Minibinder mutations against a DUF2383 domain-containing protein

The target was a DUF2383 domain-containing protein from Pseudomonadota, with the sequence: MVTTSTTMEPLSARIPSDLYLWLAQLQVEGATTNSDKLRVLLGQLKRHHDGALDYVAAHAWARDTTGRLRESLVRTEGQTGRHSDVLNAMLDHVTTCLAIVVSNAPASEQEAARLEDLLVRRGFALSEMLLRQATTAQASAYDPGVVQRHAAATLELAQTIQSPLSKGA

The starting design was an 82-residue minibinder: SEELRRLYEEVYERLRGDVDDAVDVFLQYFRDKGKNVNESIRSAVRSYFNEVREVSEELGLSEEDVLKLIRMLEESYRPLIQ

In silico complex, binder last:
């Protein structure tokens, strides 16, 4: 019962120079010293290890992990004047799925089935967005044909599902 | 701050209706600060808010959790939007 979370303990370690320099240059929200950065990073690692991330914390972790790409896309539009709704939707889909997976550890078949249902729903939400891009001019893509180029097999299967076994092929 | 808290609360209320209204409120905050909001940023914000609304319903997220997700987006774009 003695709480150790409010007591600070010293930590000493030797690390390779390139890792030290990387840590010194790393930007961590709310942390400026290497000590503060280590505290934040170790806290995140512990929560991940313990399976103790709730969805919001897991989402924060996933979004930080994809942050470099998001920064690059903002700069690319600033330079070119073009953007991709498709790519943004894909990034958010990946981020959300990571957050769901990291924040859910099913302990039963019933919980696993609920997770399955949730992830399948997320997959079809992305599919709907992609098909909207292919059928309208409302969503941009760097390559206007990217969805149409890859959708053919999926559309064929979708027709098979909608046309139940009325044919013996 | 109080201004940011009002922003997050207003975005939250708009997310319960038309996502584009929430996007407009969120981006207007940056425009009122003189920031340049390009189409990549608008696209990313719209995508994020669509996901937040859908996932909040699917997972039963509290208002507090949704407000944290909105704050997270604002904090993410604060250094990127100049």
């Amino acid at each position: 019962m003695v709480t150790t979370s409010t007591t600070m303990e010293p930590l000493s370690a030797r690390i390779p120079s390139d890792l030290y320099l990387w840590l010194a240059q790393l930007q961590v929200e709310g942390a400026t010293t290497n000590s503060d950065k280590l505290r934040v990073l170790l806290g995140q690692l512990k929560r991940h290890h313990d399976g103790a991330l709730d969805y919001v914390a897991a989402h924060a972790w996933a979004r930080d992990t994809t942050g470099r790409l998001r920064e690059s896309l903002v700069r690319t539009e600033g330079q070119t004047g073009r953007h991709s709704d498709v790519l943004n939707a894909m990034l958010d889909h990946v981020t959300t799925c990571l957050a769901i997976v990291v924040s859910n550890a099913p302990a039963s078949e019933q919980e696993a089935a609920r997770l399955e249902d949730l992830l399948v729903r997320r997959g079809f939400a992305l599919s709907e967005m992609l098909l909207r891009q292919a059928t309208t001019a409302q969503a941009s893509a760097y390559d206007p044909g990217v969805v149409q180029r890859h959708a053919a097999a999926t559309l064929e299967l979708a027709q098979t599902i909608q046309s139940p076994l009325s044919k013996g092929a | 701050s109080e201004e940011l808290r009002r922003l997050y609360e207003e975005v939250y209320e708009r997310l319960r209706g038309d996502v584009d209204d929430a996007v407009d409120v969120f981006l207007q905050y940056f425009r009122d600060k003189g920031k340049n909001v390009n189409e990549s940023i608008r696209s990313a914000v719209r995508s994020y808010f669509n996901e937040v609304r859908e996932v909040s319903e699917e997972l039963g997220l509290s208002e507090e959790d949704v407000l944290k997700l909105i704050r997270m987006l604002e904090e993410s774009y604060r250094p990127l939007i100049q």

Nothing was measured at the bench, and all structures and effects on binding are a model's predictions.

The first mutant was E39L, in helix 3, where the binder's glutamate lay against target H83 and made a backbone hydrogen bond to target E77. The mutation left predicted binding flat against the starting design, which remained the working design. The leucine only grazed H83 and the hydrogen bond was absent, apparently at little net cost.

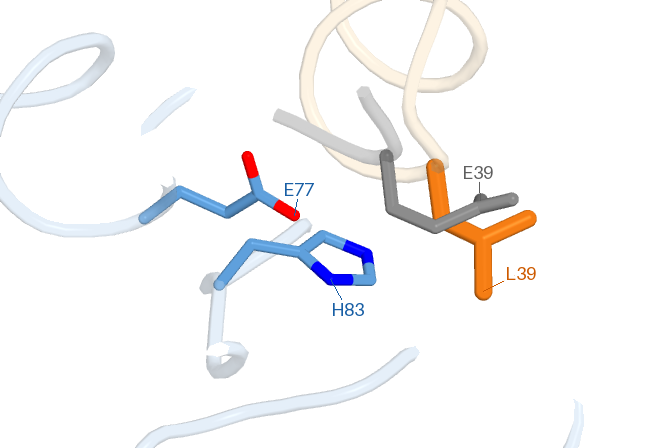
E39L beside target E77 and H83, with the old side chain in gray, the new one in orange and target residues in blue. These views use one predicted model apiece and draw its polar contacts as dashes; a bond that most other predictions lack is treated as absent in the text.

E39R/L69V changed the same glutamate along with binder L69, which rested on target Y55, V56 and H59 from helix 4. The predicted affinity trailed that of the working design, and the pair was dropped. The model could not place this mutant reliably. Valine may have been too short to fill the leucine's space, but neither mutation was tried alone.

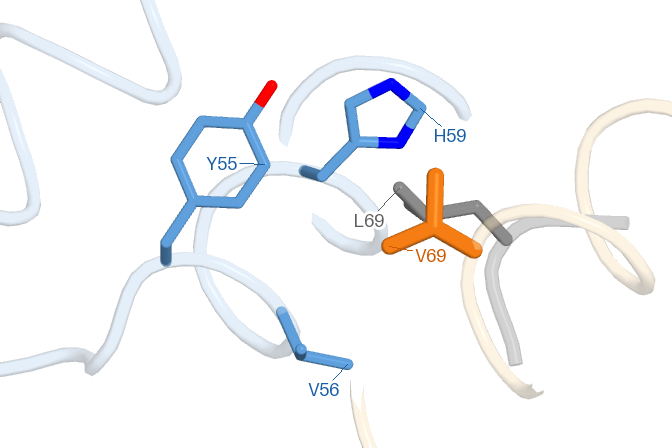
L69V with target Y55, V56 and H59.

E63R reversed the charge of a helix 4 residue that had no consistent contact with the target. Binding was expected to be on par with the working design's, and the mutation was not kept. The arginine found no lasting partner either, which probably explains the indifference, although binder S40 picked up a contact with target H83.

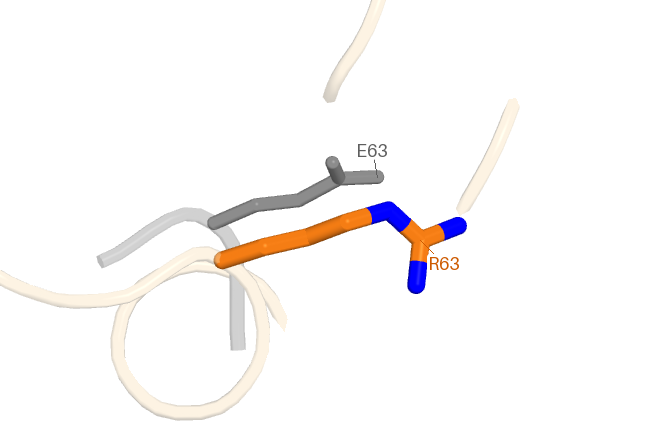
E63R, with no target residue near enough to be drawn.

R71K/M72I altered two neighbors in helix 4: R71 had no stable contact, while M72 sat on target A60. Relative to the working design, predicted binding improved, and this mutant took its place. K71 remained free, whereas I72 touched target H59 as well as A60. Binder Y48 gained a hydrogen bond to H59, binder S40 met target H83, and binder E51 came close to the like-charged target D92. A compact, branched side chain may have seated the helix better than methionine, though the gain cannot be assigned to either mutation alone.

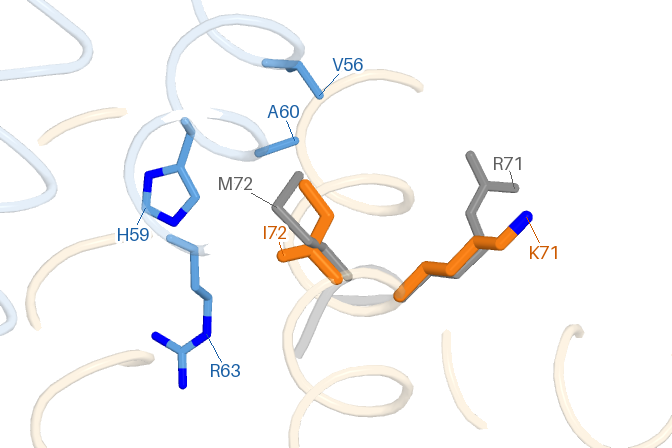
R71K/M72I with target V56, H59, A60 and R63.

V55Y/I72W put aromatic rings in place of binder V55, which touched target Y55, and binder I72, which touched target H59 and A60. With both in place, modelled binding was far weaker than for the working design, and they were discarded. No dependable structure of the complex emerged. Either ring could plausibly have been too bulky for these closely packed sites.

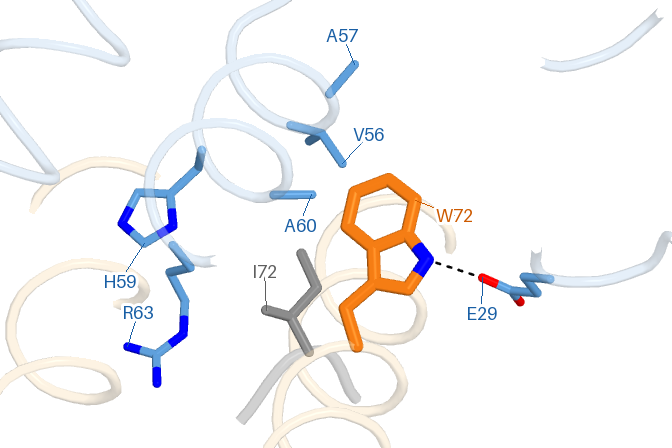
I72W with target E29, V56, A57, H59, A60 and R63.

In E39Q/Y48D, the binder's original E39 only brushed target H83. Its Y48 lay against target H59 and R63, hydrogen bonded to H59 and had a backbone hydrogen bond with target D92. Computationally, the mutant bound much less favorably than the working design and was set aside. Its position on the target was uncertain. Y48D was the likelier cause, since it removed a well-packed ring and introduced a negative charge near D92.

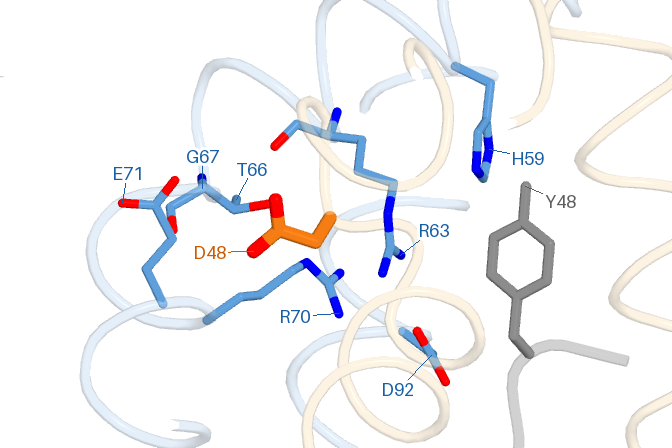
Y48D laid onto the earlier design's pose, with target H59, R63, T66, G67, R70, E71 and D92.

E51S shortened a helix 3 glutamate that formed a salt bridge with target R122, hydrogen bonded to target T96, and pressed against both T96 and the acidic target D92. Predicted binding went up, and E51S joined the working design. The serine hydrogen bonded to D92, so trading charge repulsion for a small hydroxyl partner seemed to outweigh the lost salt bridge. Binder N38 and the E39 backbone also gained hydrogen bonds to target E77, while binder S40 lost its bond to E77 and binder Y48 its backbone bond to D92.

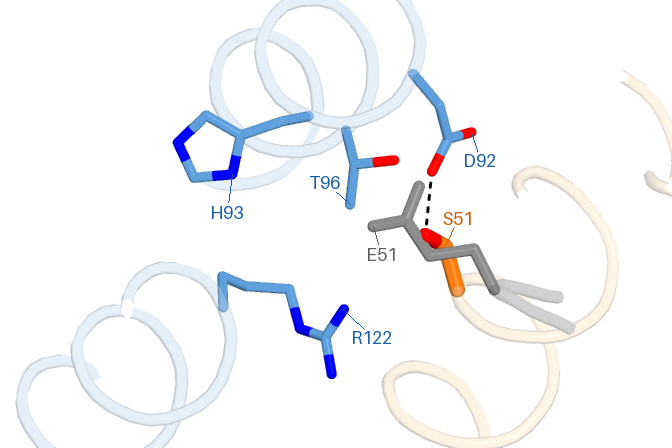
E51S with target D92, H93, T96 and R122.

V55T swapped a methyl for a hydroxyl on the binder valine that touched target Y55. The computed affinity about equalled that of the working design, so valine stayed. Threonine leaned on target R122 instead, and binder E58 gained a salt bridge to that arginine. Its similar size and shape probably let it fit.

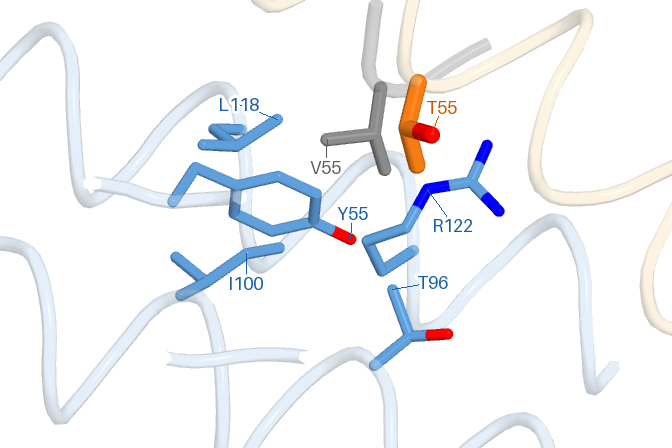
V55T with target Y55, T96, I100, L118 and R122.

I72V trimmed the binder isoleucine, which at this stage rested on target A60. Expected binding was level with the working design's, and isoleucine was retained. Valine still reached A60 and also touched target R63, suggesting that a small branched side chain was enough here.

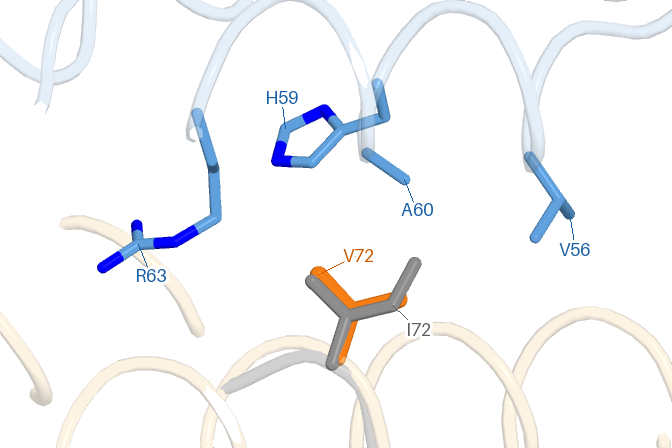
I72V with target V56, H59, A60 and R63.

E39Q, now alone, neutralized the binder glutamate that lay on target H83 and bonded through its backbone to target E77. Predicted binding was essentially unchanged, and the working design stood. Glutamine preserved both contacts, so the charge appeared dispensable. This also pointed to Y48D as the source of the loss in E39Q/Y48D.

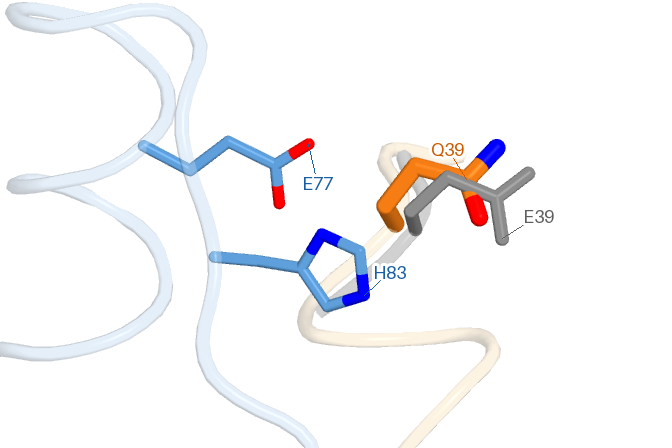
E39Q with target E77 and H83.

K71R restored the binder's original arginine where lysine had no persistent target contact. With it in place, modelled binding was about the same as for the working design, which kept lysine. Arginine likewise engaged nothing steadily, implying that M72I had supplied the earlier gain from R71K/M72I.

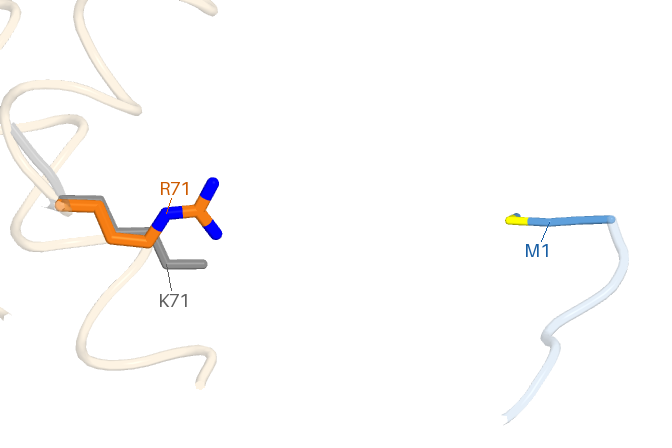
K71R with target M1.

E58V/I72F replaced binder E58, which touched target L118 and formed a salt bridge with target R121 near the acidic D117, together with binder I72 over target A60. In the computation, this mutant bound far less favorably than the working design and was not pursued. The model settled on no convincing arrangement. Losing the salt bridge may have mattered, but this was also another large loss involving an aromatic residue at position 72, consistent with limited room there.

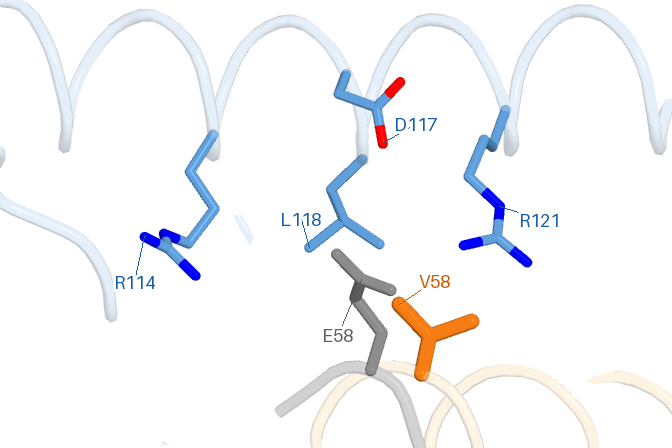
E58V with target R114, D117, L118 and R121.

L27V/E39L combined a change at binder L27, in helix 2 and without regular target contact, with another at binder E39, still touching target H83 and backbone-bonded to target E77. Predicted binding rose over the working design, and both mutations were carried forward. V27 made no steady contact, L39 kept both of the glutamate's interactions, and binder S40 gained a hydrogen bond to E77 while losing one to target N88. The contacts did not clearly explain the gain. Since E39L alone had been neutral in the starting design, L27V, the combination or the intervening mutations may have made the difference.

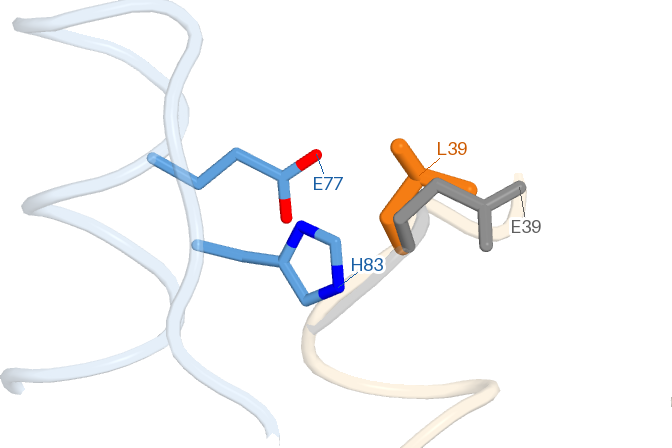
E39L with target E77 and H83.

L59I/Y77W changed binder L59, which lay against target Y55 and L118, and binder Y77, which lay against target R70. The predicted affinity fell short of the working design's, and neither mutation was kept. I59 had the same partners as before. W77 added target V74, but binder L80 lost its contact with V74 and binder S40 lost a hydrogen bond to target E77. The larger ring may have displaced L80, or isoleucine may have fitted less well; the two effects were not separated.

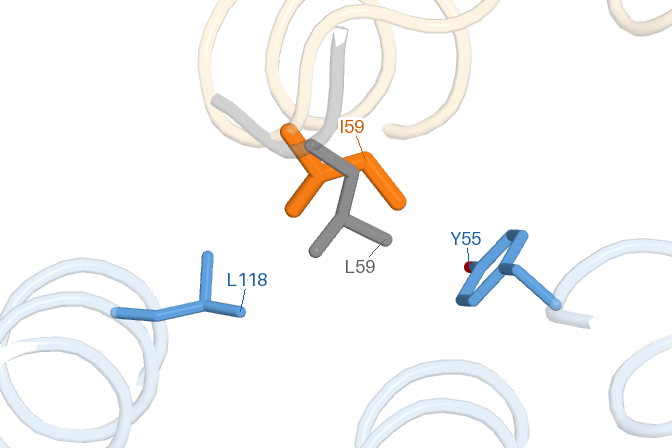
L59I with target Y55 and L118.

L61Y/L73M altered the binder's loop residue L61, which touched target Y55, and L73 in helix 4, which just reached target R63. With these mutations, predicted binding was far weaker than for the working design, so both leucines stayed. Y61 still met Y55 and M73 settled against R63, but binder L59 lost contact with Y55 and binder Y48 with R63. Each new side chain may have crowded out an established one.

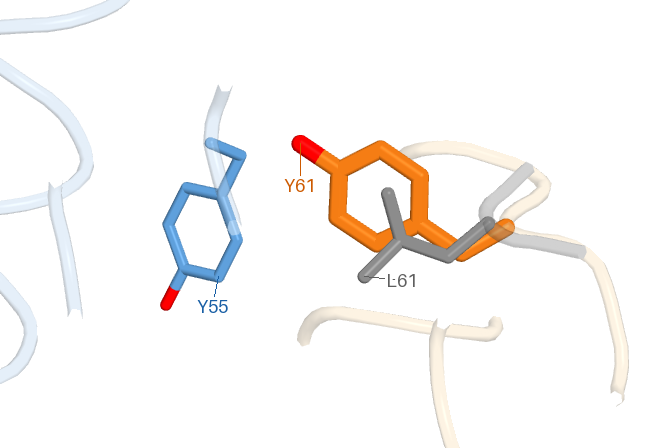
L61Y with target Y55.

I41E placed an acid in helix 3 where the binder's isoleucine covered target V74. Computationally, the mutant bound much worse than the working design and was rejected. The glutamate still touched V74, but binder S43 and A44 lost their packing against target N88, as did binder Y77 against target R70. Holding a charge against a nonpolar side chain was probably costly and loosened the surrounding interface.

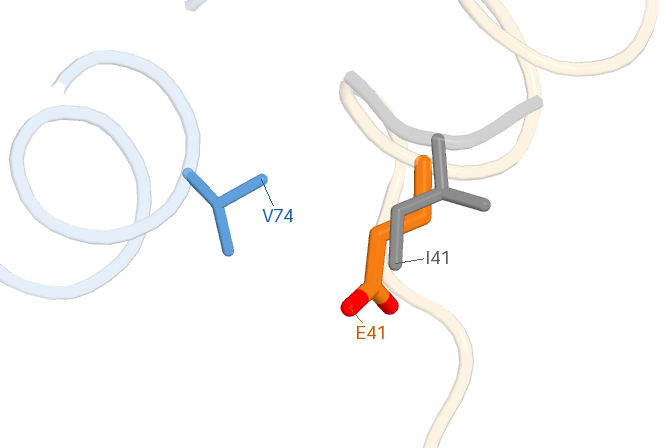
I41E with target V74.

The best design overall was L27V/E39L/E51S/R71K/M72I, which had a confidently modelled interface and was predicted to bind far better than the start. Its sequence was: SEELRRLYEEVYERLRGDVDDAVDVFVQYFRDKGKNVNLSIRSAVRSYFNSVREVSEELGLSEEDVLKLIKILEESYRPLIQ

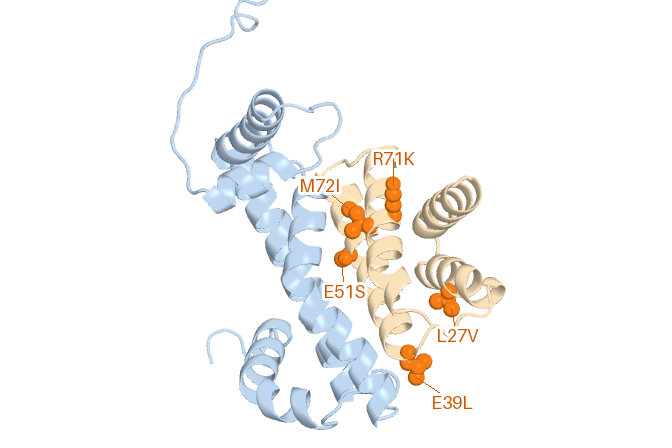
The whole final complex, with the target in pale blue, the binder in pale orange and side chains that differ from the start as orange spheres.

The predictions favored a binder that met this target with helices 3 and 4, using closely fitted nonpolar side chains. These were I41 on target V74, the Y48 ring on target H59 and R63, and V55, L59, L61 and L69 around target Y55. Binder position 72 suited isoleucine or valine over target A60, and position 55 tolerated threonine. Opposite target D92, serine was preferred to glutamate at binder position 51. Polar contacts flanked this core, with binder residues 38 to 40 hydrogen bonding to target E77, binder S43 to target D85 and N88, and binder E54 and E58 pairing with target R122 and R121. Binder positions 39, 63 and 71 tolerated the single mutations tried.

The predictions disfavored an acid at binder position 41 and probably at 48. On the weaker evidence of paired mutations, they also argued against aromatic rings at 72 and against substitutions at 61, 73 or 77 that added bulk or reach at the expense of a neighbor's contact.